# A minibinder on the helical face of a DUF3597 protein

The binder covered a largely helical face of a bacterial DUF3597 domain-containing protein. Leucines, a valine and a loop tryptophan made up its nonpolar surface, bordered by a glutamate, a lysine and an acidic loop. Every structure and outcome described here was predicted by computation, and none was measured.

Target sequence: MLNDLAAKNPQQLNWRTSIVDLLKLLDLDSSLHARQGLADELHYTGDKNDSASMNIWLHKQVIKKLEENGGKVPADLKD

Starting binder, 75 residues: SPPINYELFSEENEKILKALKNGDTEGLTIADLIVLALEGFQKYMPQGKPEQFKAFMRVIKKAIKRVKERRAAQQ

Folding the sequences together gives this model.
Amino acid sequence: MLNDLAAKNPQQLNWRTSIVDLLKLLDLDSSLHARQGLADELHYTGDKNDSASMNIWLHKQVIKKLEENGGKVPADLKD
Amino acid sequence: SPPINYELFSEENEKILKALKNGDTEGLTIADLIVLALEGFQKYMPQGKPEQFKAFMRVIKKAIKRVKERRAAQQ
């Protein structure tokens, strides 16, 4: 189980604090290009060349959306 | 019938997942899909269902690709 493995393995600390590790855990594209695209989507106004600052910000936004009830998927998704 | 076990998700998320299987990504962002993926991870993996999570993630990955393609065409 993920939470149990995370408690015994420092790699879960990485997904709680690292957008790259979070994306890798989900088997999603974690490349710099993908992260820069996510930053653009979320309207990041910082320096995308400062990837460490960008990654911290991205992770915070994703966790915030998760805590806000699994992201706000628009209610008007087409049937 | 789809391999996704919709009982693990809310009625709203079930509607979203069914729309995604039909290729409908309107109104969705990449961030929305990442969060949905993380929710799926937290629901499937504690139940020992990694193969169902992989099937779920194939739907998510297709949706991400479609959102990226649609946004590139709209630039």

The binder's second helix lay across the leucines, running from target E41 and K65 toward target W15 and L25. Its third helix passed the loop carrying target D27 and L28. Each mutant was made from, and compared with, the working design, meaning the best binder up to that point. All replacements were in the binder.

## The second helix and the acidic loop

The mutant E26G/V35L/K61A was expected to hurt binding. Binder K61 had formed a salt bridge with target D27 and a hydrogen bond to its backbone, whereas alanine only grazed target L28. Binder L35 kept the valine's contacts with target K65 and L66 and added V62, and binder G26 brushed target L77. Losing the lysine's polar bonds was a plausible cause, though no replacement was isolated.

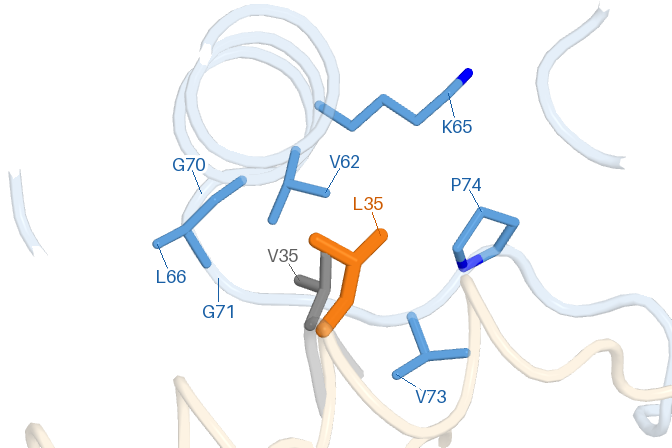
V35L beside target V62, K65 and L66, with the old side chain in gray, the new one in orange and target residues in blue. Throughout, dashed lines are the polar contacts of just the one model drawn; the text follows the consensus of the predictions, so the two can differ.

## The periphery

E26Q was expected to make little difference. Neither glutamate nor glutamine at this loop position held a lasting contact with the target, although the binder settled into a different placement.

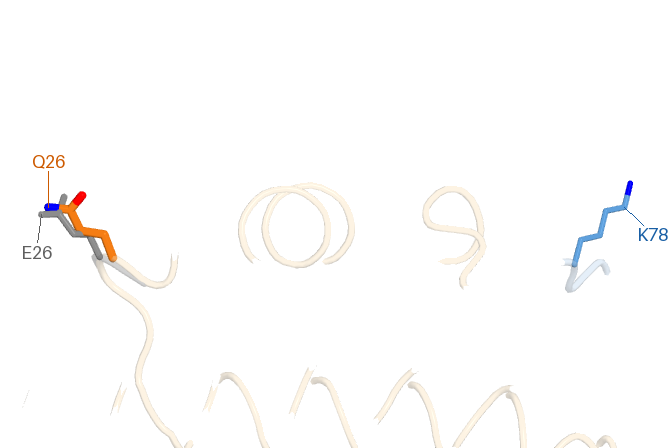
E26Q, shown with target K78.

For P46M, the prediction was again essentially unchanged. This position, far along the second helix, stayed clear of the target with either side chain.

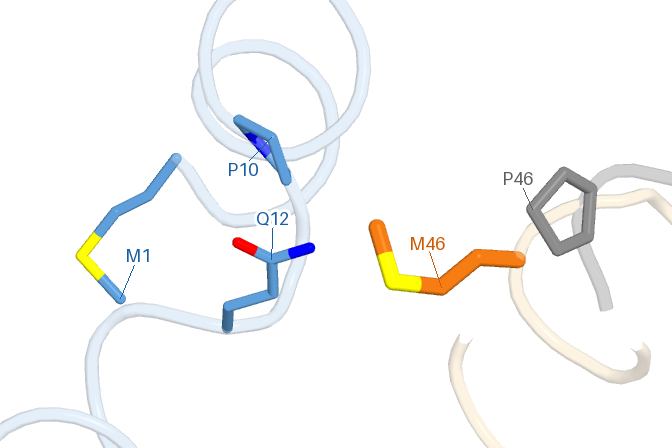
P46M, shown with target M1, P10 and Q12.

L28F was expected neither to help nor to hurt. The larger aromatic ring found no consistent partner from this binder loop, just as the leucine had found none. The starting sequence remained the working design.

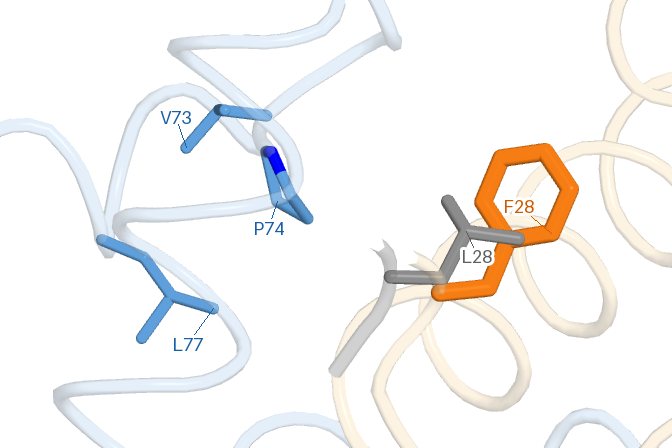
L28F, shown with target V73, P74 and L77.

## Along the second helix

E26W/T29N/I34D was expected to hurt badly. The binder could not be placed reliably, so its new contacts were unknown. Previously, binder T29 had rested against target E41, and binder I34 against target L23 and L38. Putting a charged aspartate among those leucines probably carried a heavy cost in lost hydration, but the two loop replacements may have contributed.

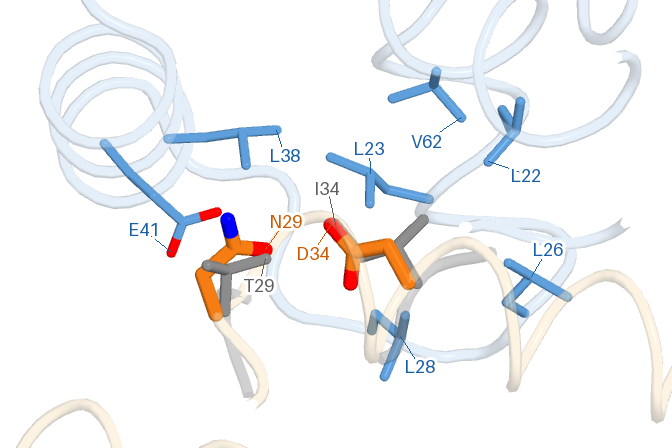
I34D and T29N overlaid on the earlier design's placement, near target L23, L38 and E41.

I30R/A37M was also predicted to do severe harm. Binder R30 kept the backbone hydrogen bond to target E41 and added a salt bridge, but gave up the isoleucine's contact with target L38. Binder M37 reached beyond target L26 to L28. Elsewhere, binder F41 gained target L5, while binder A31 and K61 lost hydrogen bonds and binder M57 left target L28. The added charge pair apparently could not offset this wider disturbance.

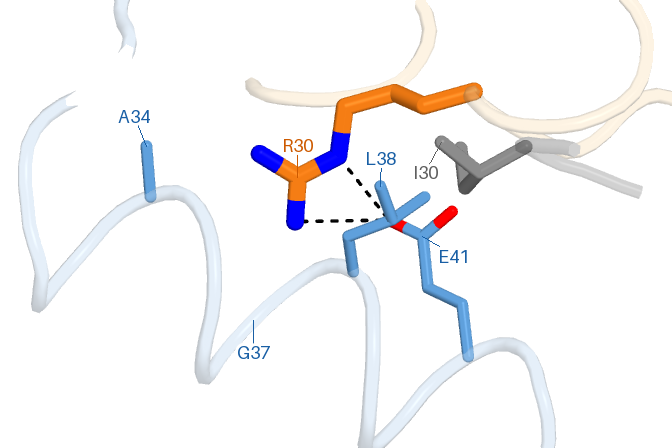
I30R beside target A34, L38 and E41.

The pair A31G/F41E was expected to hurt. Binder A31 had nestled against target L42 and K65, with its backbone bonded to target E41; glycine maintained none of this. Binder E41 only skimmed target L25 and L26, where the phenylalanine had packed, and the binder moved. Either the lost methyl group or an acid facing leucines could have accounted for the result.

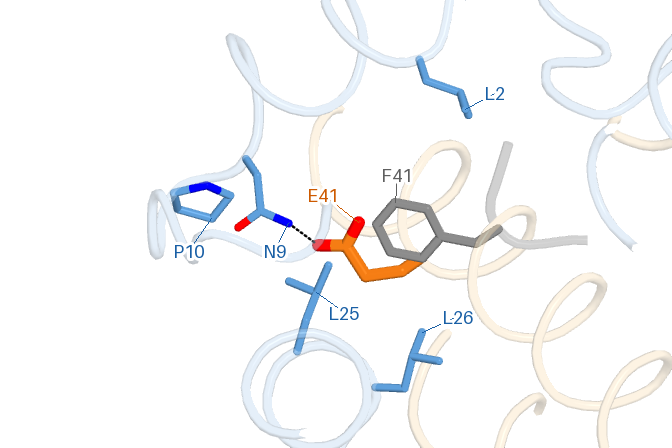
F41E beside target L25 and L26.

With I30M/D32L, binding was expected to suffer greatly, and no dependable arrangement of the complex emerged. Leucine could not reproduce the salt bridge from binder D32 to target K65, and a flexible methionine replaced the branched isoleucine that had met target L38 and E41. Their separate costs remained unresolved.

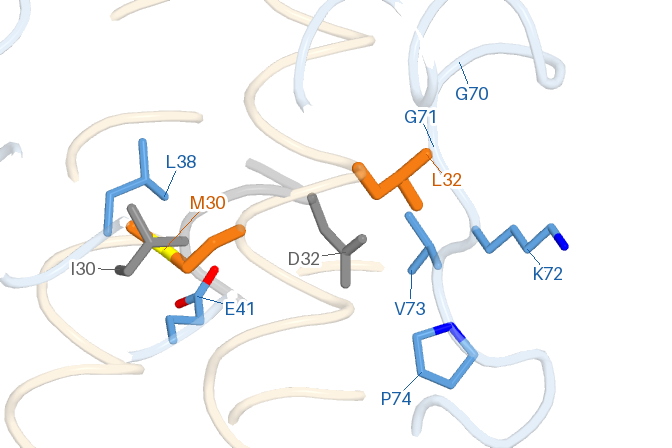
I30M and D32L overlaid on the earlier design's placement, with target L38, E41 and V73.

## The third helix

Q52E was expected to help, and this mutant became the working design. Neither glutamine nor glutamate at that position engaged the target persistently, so the contacts did not explain the gain.

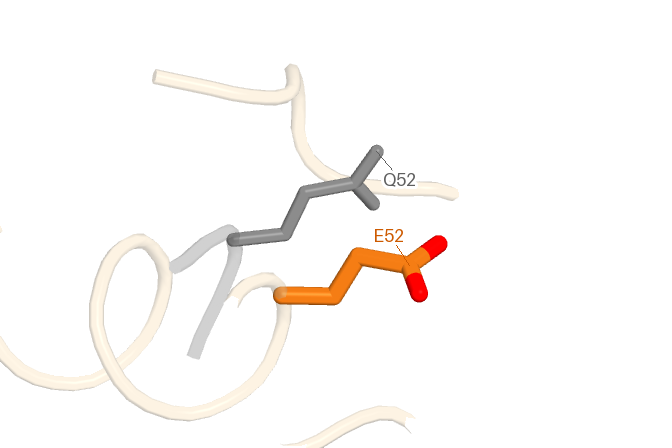
Q52E, with no target residue near enough to be drawn.

## Around target E41 and K65

A31I/D32W/I64R was expected to hurt severely. Binder I31 added target L38 and V62 to the alanine's contacts. Binder W32 exchanged the salt bridge for packing along target K65, N69, V73, P74 and L77, while binder R64 stayed on target L28 and bonded to the backbone of target D29. However, the binder shifted, its E39 leaving target L66 and its R71 no longer packing against target E41. The larger side chains may have made their contacts at the expense of the overall fit.

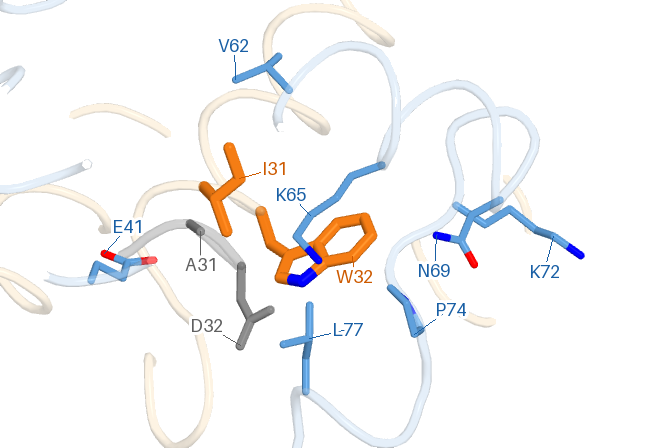
A31I and D32W among target E41, V62, K65, N69 and P74.

On its own, A31W was predicted to hurt. Tryptophan kept the backbone bond to target E41 and the contact with target L42, and reached target L38, Q61 and V62. Its neighbours fared worse: binder D32 lost its salt bridge to target K65, binder V35 lost target L66, and binder A37 lost target L26. This suggested that bulk at position 31 propped the helix away from the surface.

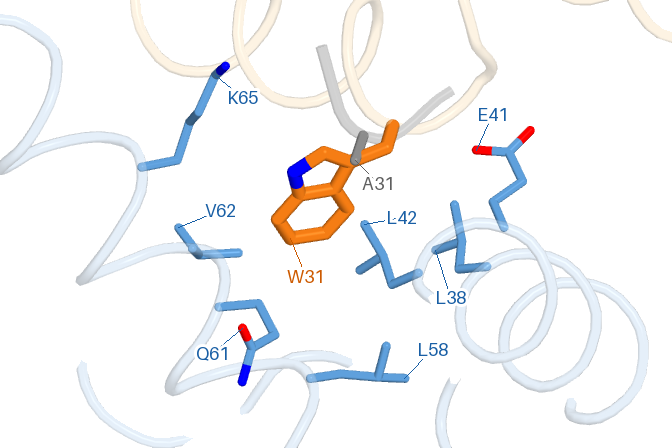
A31W among target L38, L42, Q61 and V62.

R71A left the expected binding about where it was and was not retained. Alanine removed the arginine's packing and salt bridge with target E41, implying that this third-helix charge pair gave little net benefit.

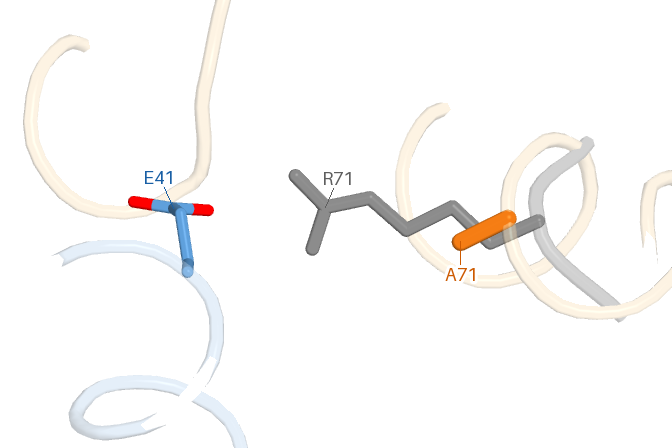
R71A, shown with target E41.

## Around target W15, L26 and L66

The mutant L38I/I60V/A63R was expected to hurt. Binder L38 had touched target W15, L22 and L66; isoleucine kept both leucines but traded the tryptophan for target L26. Binder E39 also lost target L66. Binder positions 60 and 63 had no regular target partner before or after. Isoleucine's branching near the backbone may have suited the site less well, although effects of the other replacements on the binder's fold could not be excluded.

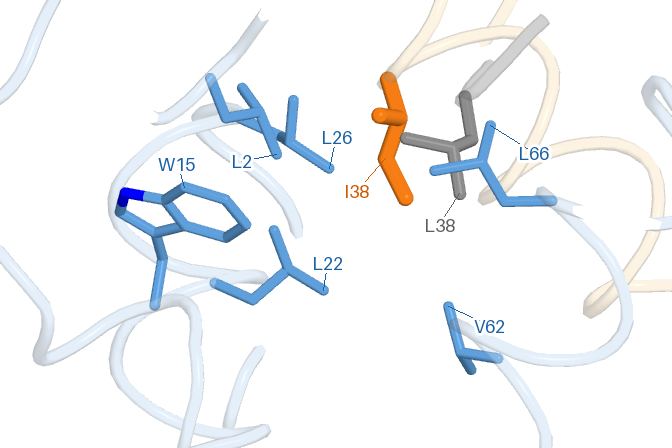
L38I among target W15, L22, L26 and L66.

A37I/Q42L likewise hurt predicted binding. Binder I37 contacted target L28 as well as L26, and binder L42 swapped a hydrogen bond to the backbone of target K72 for contact with target W15. Binder S10 and E12 picked up contacts around target N69 and G70, but binder I30 lost target L38, and binder M57 lost target L26 and L28. As in the A37M mutant, a larger residue 37 seemed to displace binder M57.

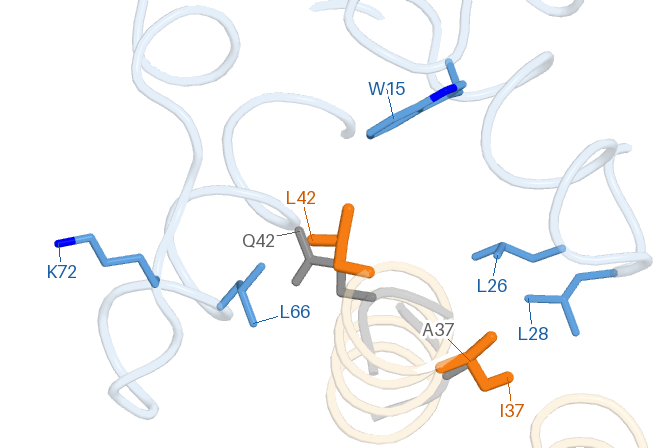
Q42L and A37I with target W15, L26, L28 and K72.

A37G/R71Q was expected to help, and both replacements joined Q52E in the working design. Glycine retained only a glancing contact with target L26, which binder F41 no longer packed against. Binder Q71 made a hydrogen bond to target E41 in place of the arginine's salt bridge and packing. Relief of crowding at position 37 would fit the poorer results with larger residues there, but neither replacement was tested alone.

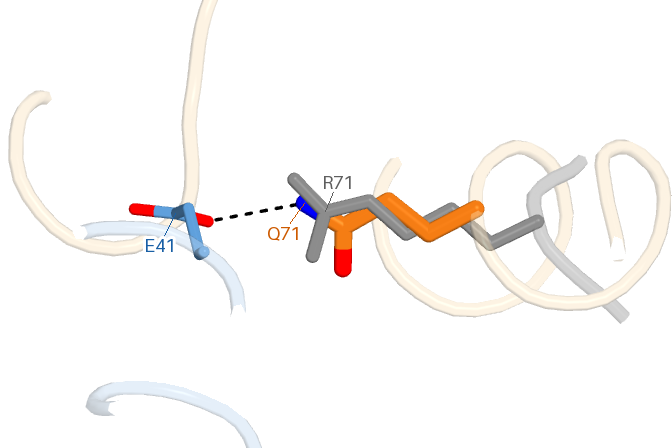
R71Q, shown with target E41.

The combination E39L/F41Y/Q42L was expected to help further and was carried forward. Binder L39 lay against target L66, whereas the glutamate had been against target G71. Binder Y41 kept target L25 but let go of target L5. Binder L42 settled onto target W15, where the glutamine had by then only brushed target W15 and K72. Better nonpolar coverage was a reasonable explanation, though Q42L had also appeared in a poorer mutant and could not take the credit alone.

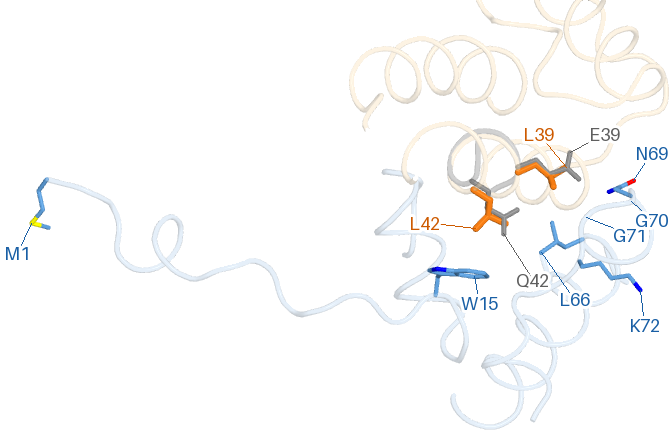
E39L and Q42L with target W15, L66, G71 and K72.

V35R/L38E was expected to hurt a great deal and was not kept. No trustworthy placement was found for it. Binder V35 had contacted target K65, L66 and N69, and binder L38 had covered target W15, L22 and L66. The pair presumably forced charges onto a nonpolar patch, with the arginine also close to the positive target K65.

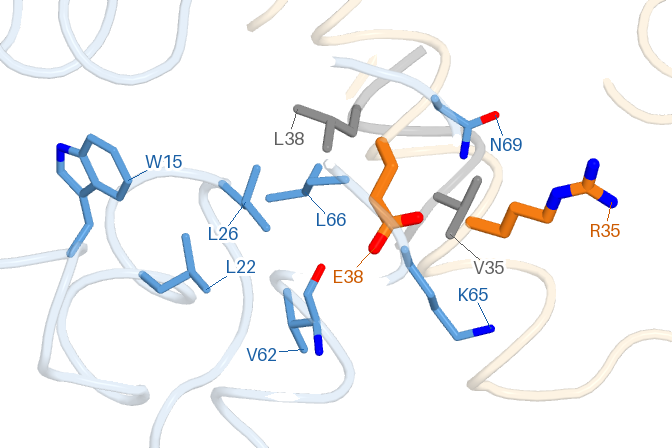
L38E and V35R overlaid on the earlier design's placement, among target W15, L22, K65 and L66.

## The interface as a whole

The best-ranked design carried A37G/E39L/F41Y/Q42L/Q52E/R71Q. It was predicted to bind far better than the starting design, with a confidently modelled interface.

Its sequence: SPPINYELFSEENEKILKALKNGDTEGLTIADLIVLGLLGYLKYMPQGKPEEFKAFMRVIKKAIKRVKERQAAQQ

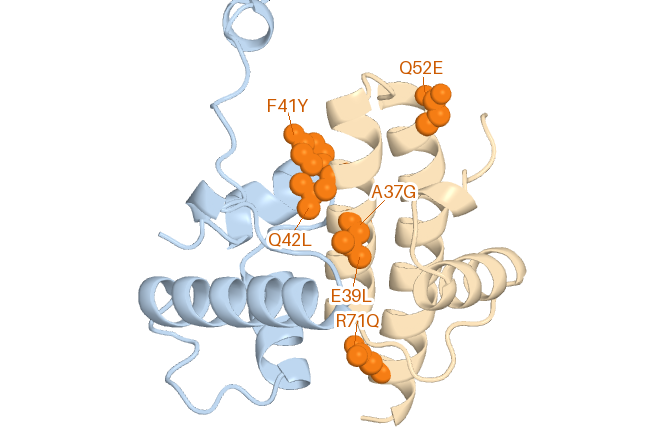
The whole final complex, with the target in pale blue, the binder in pale orange and side chains that differ from the start as orange spheres.

The predictions favored a nonpolar stripe along the binder's second helix: I30 and I34 against target L38, V35 against target L66, and binder L38 against target W15, L22 and L66. Leucines at binder 39 and 42, introduced together with Y41, extended that stripe. On the third helix, binder F53, M57 and I64 covered target L26 and L28, although their individual contributions went untested.

Around this stripe, the favored designs kept backbone hydrogen bonds from binder 30 and 31 to target E41, an aspartate at binder 32 for target K65, and a lysine at binder 61 for target D27. A salt bridge from binder 71 appeared dispensable, and glutamate was preferred at binder 52 for no evident interfacial reason.

Small side chains fared best at two binder positions, alanine at 31 and glycine at 37. The predictions, mostly from combined replacements, argued against enlarging either, against removing the charges at binder 32 and 61, and against placing charges at binder 30, 34, 35, 38 or 41.